User: How can a nanobody hold a site where greasy leucines and prolines lie among serines and positively charged arginines? The target is a DNA primase/polymerase bifunctional N-terminal domain-containing protein from Streptomycetaceae.

Target sequence: MADSSRAISWLLRAAPVPGSTLAEWNGRPDGSAELAVGVIWDVVRAELELGLEALDRLRLAGLAGPALCAVAERLVSVLVPVGTADSWSPAIAGVTTAGRGHPLRVPVPRVCHGPYHWLIPPDGSGYLTDPKRLRSALRHAQRVYATAVQAG

Starting nanobody: QVQLVESGGGSVQAGGSLRLSCAASGVTLSDYDIGWFRQAPGKQREFVAAIRSSDGELYYADSVKGRFTITRDNAKNTMYLQMDSLKPEDTAVYYCNAFRFPNRDSFELYWGQGTQVTVSS

A model of the two together, with the target as the first chain:
């Protein structure tokens, strides 16, 4: 409850029509709504296992910001500063970015299970994962999976 | 005391027109994002149309584009929804709302009580 007001208000700043977003969150069984990427954050999307490994590394270092899972798509979406999608280079296999002009289906902050759910919910502070540290975590995660594939 | 009061609902034949009004008191509508939503029996409340306060940009759901027009009369503190070429699928209770961020940590959201629109074939 305490996290819902501040975190909800923060997310609504990415909503083209905030009332519509609130209605979707209340009405949809999965508790999700569409928000606009590139307004207050960009998105880095990673394949599920890669994204989970990178987030574990960042979380242990106290550096992880909001990140969500799209279960059917098997993707982790990490919220990052606006402009990240434009400056994301070189490419990392299994990782894409999105900026302005793209939608993201986002659960209300209390939703931590189901088709779209938060792995690390926002708290309304505006903290976002640093792109340089995220790139480093994702490259490390790729090495973990490359090693595991060779071993087995 | 904030109140939003919808009016103008009723029954009409398919192909007909209706104009809904939403009169506001206790707030100045030009300071708010304002909009229309609707809810049919057994369905989720859905977005219909909105005006964003910051730039006056208009938004419409795909299902109503070209048939519905949202407008605002700041002098009367009232917004309108002109509904043309009505279809039975437009049958719903129509709600107006007003939304804004009064500060960085909170939001205000007000709803009207709704007005019934029934479109018969």

Reply: It has to cover the nonpolar surface of two helices and their connecting loop while accommodating the polar groups nearby. All structures and binding effects here come from prediction, with no laboratory measurement behind them. Numbering is sequential along each chain, without an antibody scheme.

At the start, the binder's CDR3 loop lays Phe99, Phe101 and Phe107 around target Leu12, and its Asp105 forms a salt bridge with target Arg6. CDR2 and framework residues meet the target between Pro16 and Gly27. Each design edits the baseline, meaning the best binder so far.

User: What does F101T/F107V do?

Reply: Computed binding goes down sharply. Binder Phe101 rests on target Ser9, Leu12 and Arg13, and binder Phe107 on target Ile8, Ser9, Leu12 and Leu22. The variant has no reliable predicted placement. Threonine and valine are probably too short to cover that surface, though their effects cannot be separated.

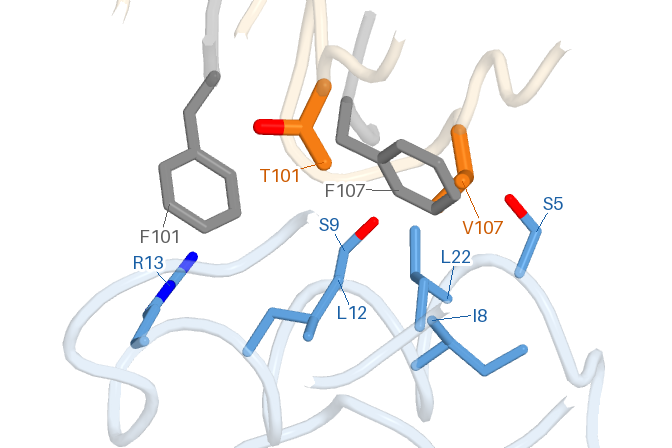
F101T/F107V near target Ile8, Leu12, Arg13 and Leu22, with old side chains gray, new ones orange and target residues blue. These views use one predicted model apiece and draw its polar contacts as dashes; a bond that most other predictions lack is treated as absent in the text.

User: What about D33M/R104N?

Reply: The calculation strongly disfavors it. Binder Asp33, in CDR1, only grazes target Pro18, while binder Arg104 brushes target Ser9, Arg13 and Ser125. Both edits remove a charge, but such light contacts do not explain why the modelled complex becomes uncertain.

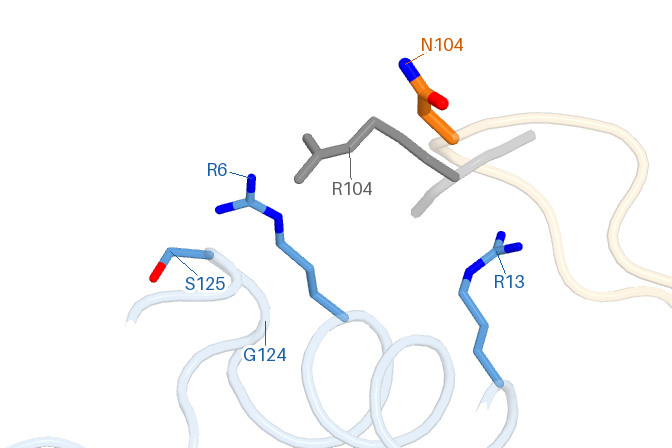
R104N, overlaid on the baseline pose, near target Arg6, Arg13 and Ser125.

User: How does R104D/F107Y fare?

Reply: Computed binding goes up, and this design becomes the baseline. Binder Tyr107 keeps phenylalanine's contacts with target Ile8, Ser9, Leu12 and Leu22, while binder Asp104 skims target Ser9 and Arg13. A negative charge may suit the nearby arginines better than a positive one, but the added hydroxyl could also contribute.

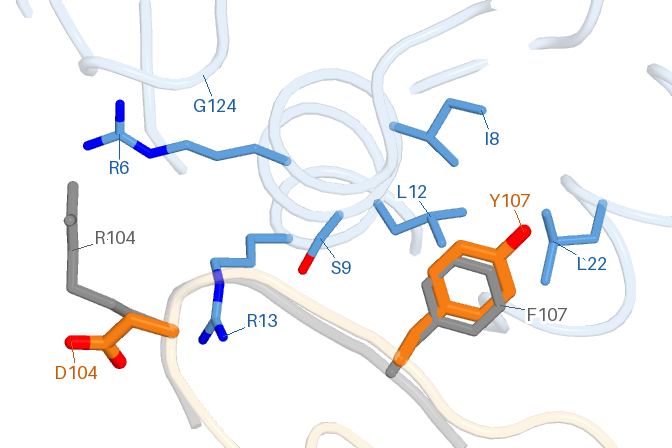
R104D/F107Y among target Arg6, Ile8, Leu12, Arg13 and Leu22.

User: And Y59W/F101W?

Reply: This pair is heavily disfavored by the calculation. In the baseline, Tyr59 of CDR2 leans on target Val17, and binder Phe101 lies along the target helix at Ser9, Leu12 and Arg13. No trustworthy arrangement emerges with the tryptophans, so aromatic character alone seems insufficient, and either larger ring may fit poorly.

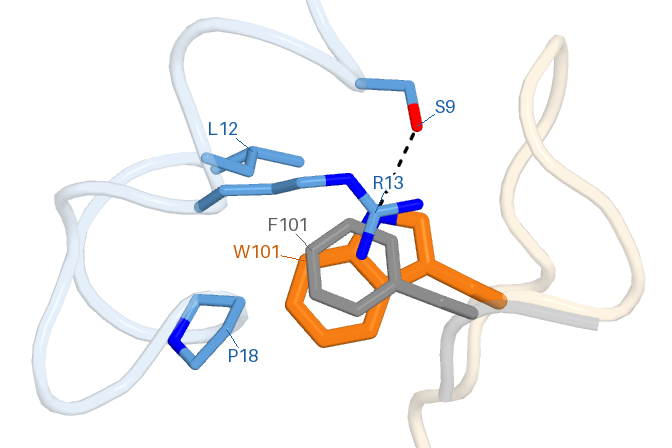
F101W beside target Ser9, Leu12, Arg13 and Pro18.

User: What happens with F99W/L109Y?

Reply: Computed binding goes far down. Binder Phe99 sits against target Leu12, Pro18 and Leu22, and Leu109 of CDR3 also meets that Leu22. Enlarging both neighbors could crowd their shared space, although the variant's position is too uncertain to show a clash.

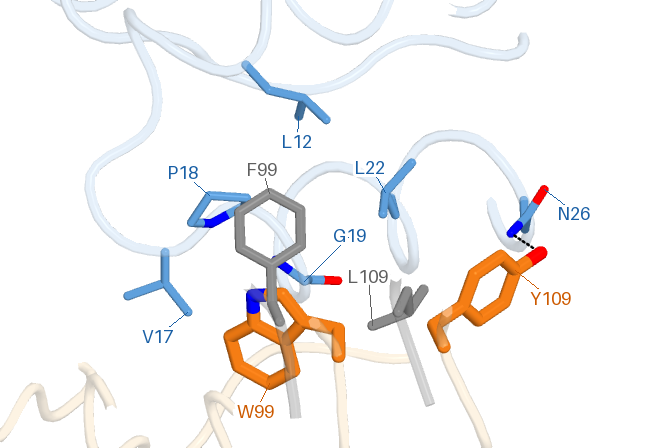
F99W/L109Y near target Leu12, Pro18, Gly19 and Leu22.

User: What comes of D55G/S106G?

Reply: The calculation favors it, so both edits carry forward. Position 55, in CDR2, has no lasting target contact before or after. Binder Gly106 keeps the backbone hydrogen bond to target Ser9, which needs no side chain, and binder Phe101 now also reaches target Pro18. Glycine's flexibility may let one or both loops settle differently.

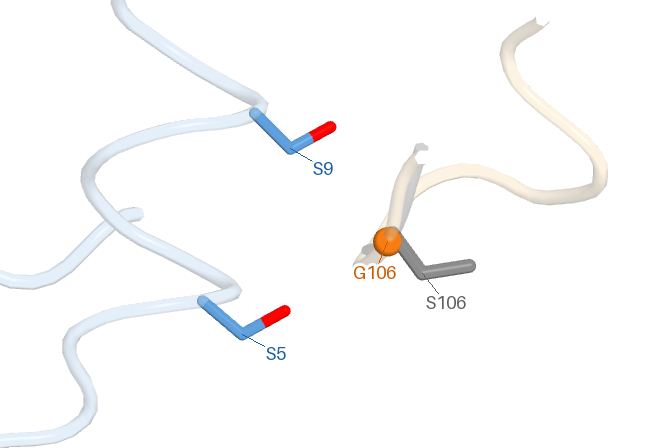
S106G next to target Ser5 and Ser9.

User: How about P102I/N103G?

Reply: Computed binding rises, making this the baseline. Binder residue 102 makes no steady contact as proline or isoleucine, and binder Gly103 retains asparagine's backbone hydrogen bond to target Arg13. The contacts do not explain the gain; a less constrained CDR3 backbone is one possibility.

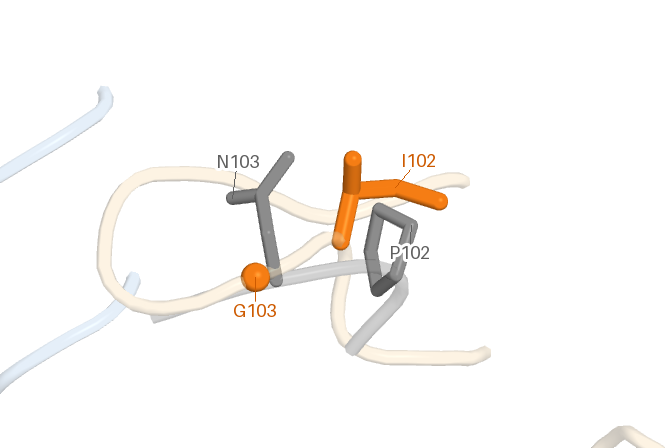
P102I/N103G, with no target residue near enough to be drawn.

User: What is the effect of F99N/L109R?

Reply: It is strongly disfavored by the calculation. Binder Phe99 and Leu109 offer hydrocarbon surface to target Leu22, with the ring also covering target Leu12 and Pro18. An amide and a charged group are plausibly poor partners for that patch, and the variant cannot be placed with confidence.

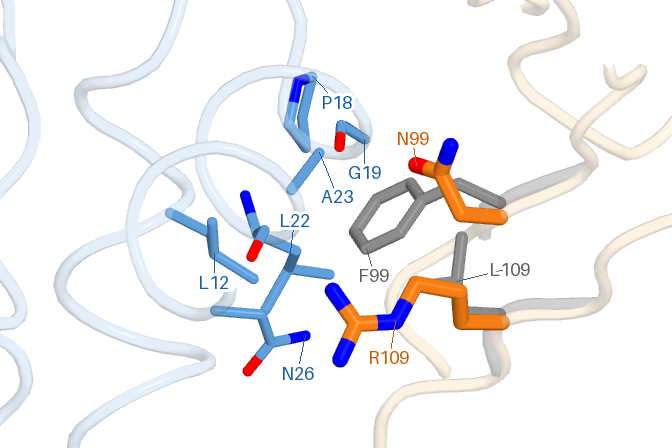
F99N/L109R, superimposed on the baseline pose, near target Leu12, Pro18 and Leu22.

User: Where does D33F/R52L lead?

Reply: To a large drop in computed binding. Arg52 of CDR2 hydrogen-bonds to the backbone of target Pro16, while binder Asp33 lies at the fringe of target Pro18. No dependable complex is predicted afterward. Leucine's side chain cannot supply that bond, and the bulky phenylalanine may add its own cost.

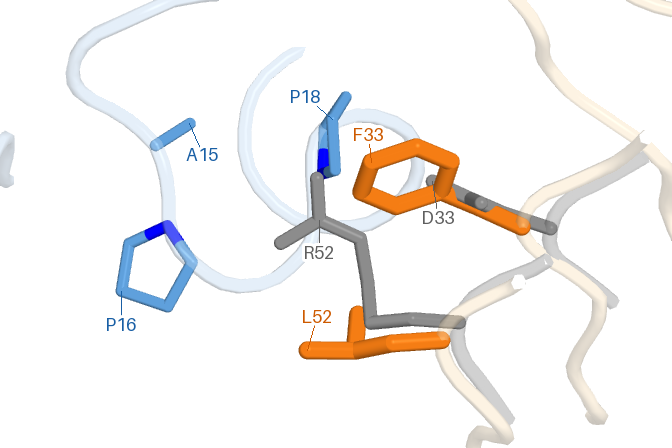
D33F/R52L beside target Ala15, Pro16 and Pro18.

User: And D105S/G106D?

Reply: This design is favored by the calculation and takes over as the baseline. Binder residue 105 gives up its salt bridge with target Arg6, but as serine it still rests there, bonds backbone to backbone with it and adds a backbone hydrogen bond to target Ser5. Binder Asp106 also hydrogen-bonds to target Ser5 and keeps the backbone bond to target Ser9. This network at the start of the helix may outweigh the lost charge pair.

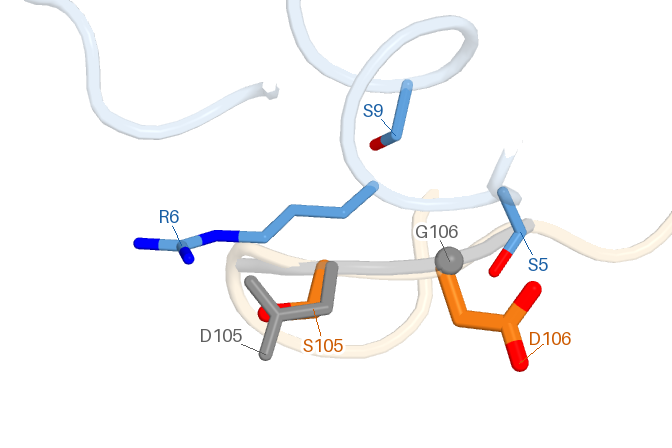
D105S/G106D with target Ser5, Arg6 and Ser9.

User: What does Y59T/L109A change?

Reply: Computed binding stays about level, and the baseline is kept. Binder Thr59 loses tyrosine's hold on target Pro16 and Val17, and binder Ala109 scarcely reaches target Leu22. The binder's Phe47, Ala50 and Phe101 part from target Ser20, Val17 and Pro18 respectively, while its Arg45 gains target Ala23. The lost contacts appear dispensable or compensated.

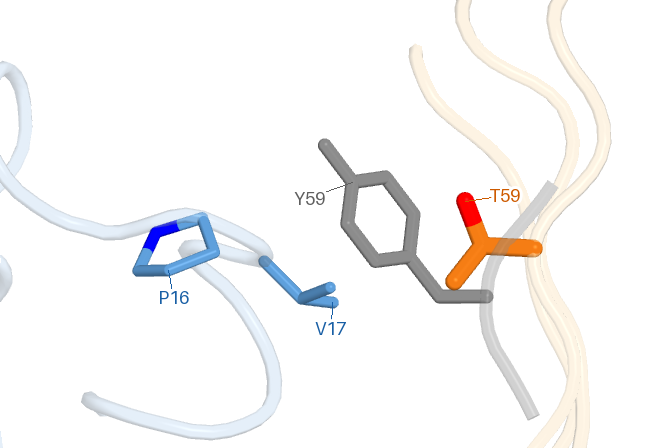
Y59T beside target Pro16 and Val17.

User: How does S105M/D106T do?

Reply: Computed binding goes down steeply. Binder Thr106 preserves the hydrogen bonds to target Ser5 and Ser9. Binder Met105 still touches target Arg6 but loses its backbone bonds to that residue and to target Ser5, and CDR2 sheds some contact with target Pro16 and Val17. The new side chains may pull the backbone out of register with the helix.

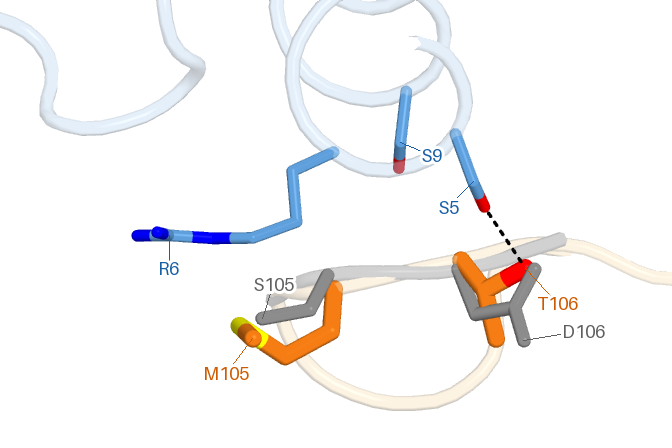
S105M/D106T near target Ser5, Arg6 and Ser9.

User: What about F99W/F101I?

Reply: The calculation disfavors it by a wide margin. Both binder phenylalanines contact target Leu12 and Pro18, and their replacements yield no convincing pose. Since tryptophan and isoleucine are also hydrophobic, shape probably matters at one or both positions.

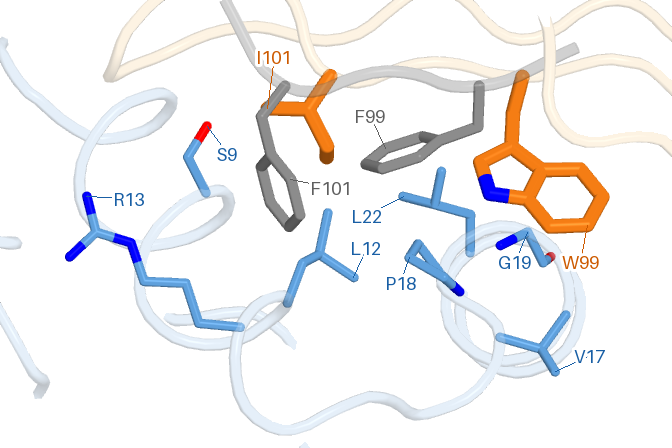
F99W/F101I among target Leu12, Arg13, Pro18 and Leu22.

User: What follows from F101N/S105H?

Reply: Computed binding falls a long way. Binder Phe101 spans target Ser9, Leu12, Arg13 and Pro18, while binder Ser105 bonds to target Ser5 and Arg6. The new contacts cannot be read reliably, but asparagine offers less nonpolar surface, and histidine may be too bulky for serine's place.

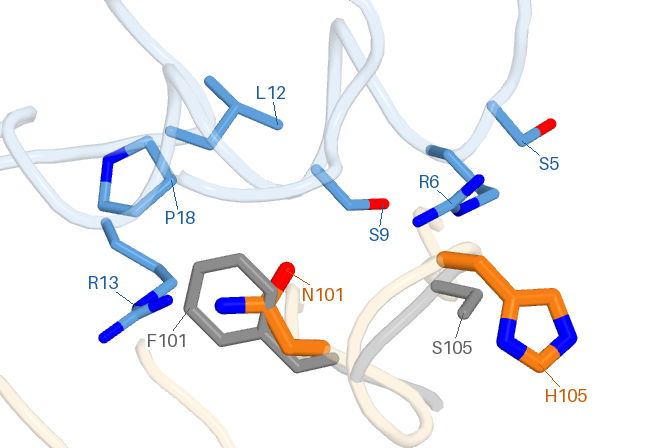
F101N/S105H near target Ser5, Arg6, Leu12 and Pro18.

User: And I102P/Y107F?

Reply: It is heavily disfavored by the calculation. Binder Ile102 has no regular target partner, and binder Tyr107 covers target Ile8, Leu12 and Leu22. Both edits restore starting residues, yet the predicted docking becomes uncertain. The contacts do not account for this; the remodelled loop may now depend on flexibility at 102 or the hydroxyl at 107.

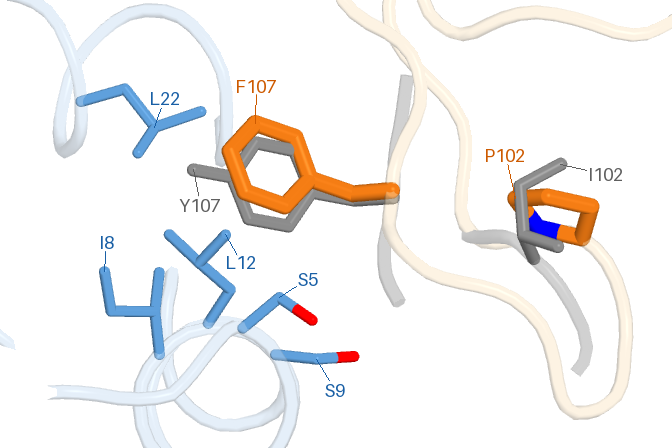
I102P/Y107F, laid over the baseline pose, near target Ile8, Leu12 and Leu22.

User: How does R52L/Y107I turn out?

Reply: Computed binding goes down greatly. Binder Leu52 merely brushes target Pro16, where arginine makes a hydrogen bond. Binder Ile107 meets target Ser9 and Leu12 but lacks tyrosine's reach to target Ile8 and Leu22. Binder Leu109 also leaves target Leu22, though binder Phe37 gains target Ala23. The missing bond and the reduced leucine coverage could each be responsible.

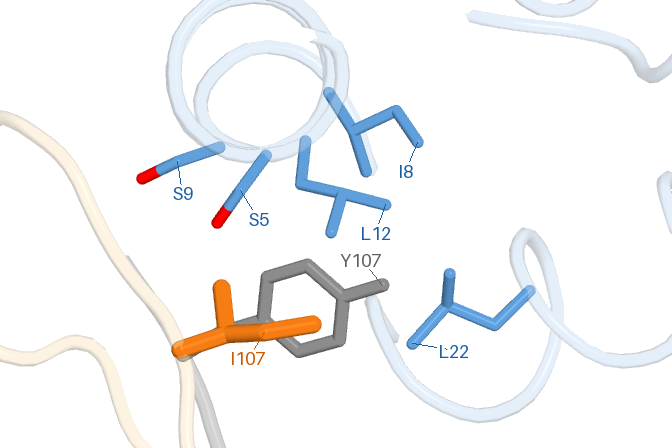
Y107I among target Ile8, Ser9, Leu12 and Leu22.

User: What happens with R52H/F101D?

Reply: The calculation strongly disfavors this design. Histidine may be too short to reproduce binder Arg52's bond to target Pro16, and aspartate puts a charge where binder Phe101 covers target Leu12 and Pro18. Despite the opposite charge of target Arg13 nearby, no credible complex results.

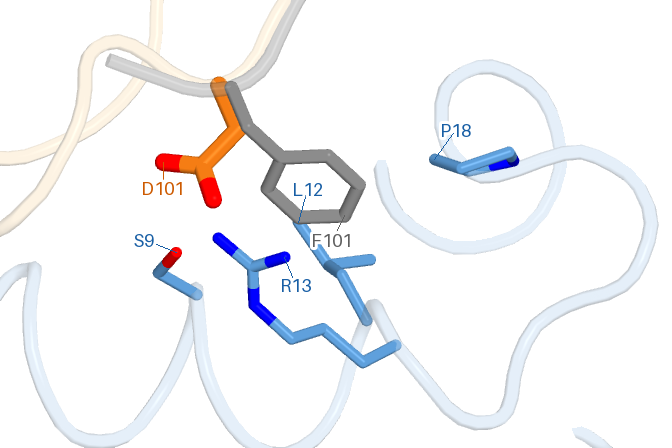
F101D, overlaid on the baseline pose, beside target Leu12, Arg13 and Pro18.

User: What about G103D/D104G?

Reply: Computed binding drops sharply. Locally little changes: binder residue 103 keeps its backbone bond to target Arg13, and 104 still grazes target Ser9 and Arg13. Farther off, binder Ser105 loses its backbone bond to target Ser5, and framework Trp111 parts from target Ala23. Moving the glycine may change where the loop can bend.

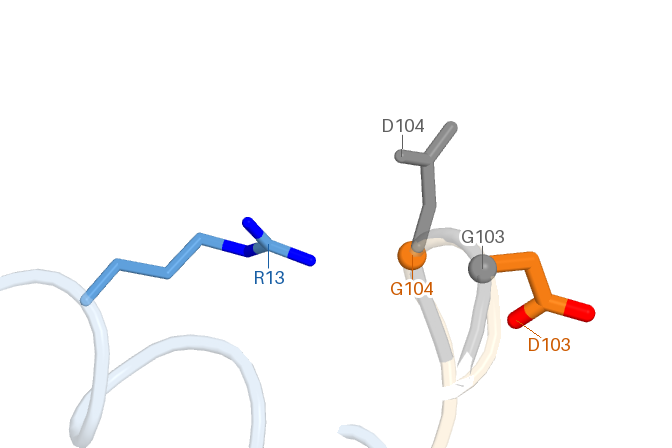
G103D/D104G next to target Arg13.

User: Which design is best overall?

Reply: The one carrying D55G/P102I/N103G/R104D/D105S/S106D/F107Y. Its computed binding is far above that of the start, and its interface is predicted with confidence.

Final sequence: QVQLVESGGGSVQAGGSLRLSCAASGVTLSDYDIGWFRQAPGKQREFVAAIRSSGGELYYADSVKGRFTITRDNAKNTMYLQMDSLKPEDTAVYYCNAFRFIGDSDYELYWGQGTQVTVSS

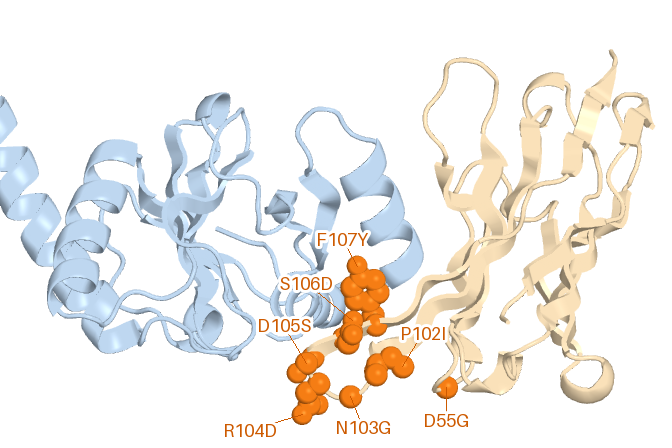
The whole final complex, with the target pale blue, the binder pale orange and side chains that differ from the start as orange spheres.

User: What does this target want from a binder?

Reply: The predictions favor an aromatic CDR3 core, with Phe99, Phe101 and Tyr107 covering target Ile8, Leu12, Pro18 and Leu22. Around it they favor hydrogen bonding: a long donor, binder Arg52, reaching the backbone of target Pro16, and small polar residues, binder Ser105 and Asp106, meeting target Ser5, Arg6 and Ser9. The preferred loop also has Ile102, Gly103 and Asp104, which probably contribute through conformation and charge. Framework Phe37, Gln44, Phe47 and Trp111 contact the target but are untested, while binder Tyr59 and Leu109 can shrink together with little computed change.

The calculation disfavors designs that shrink, enlarge or put strongly polar residues in place of the core rings, replace Arg52, make Asp33 hydrophobic, add bulk at 105 or swap Gly103 with Asp104. Because the edits come in pairs, each single-position preference is an inference. Overall, the predictions favor closely fitting rings on the nonpolar patch, carried by a loop whose backbone can hydrogen-bond along the target helix.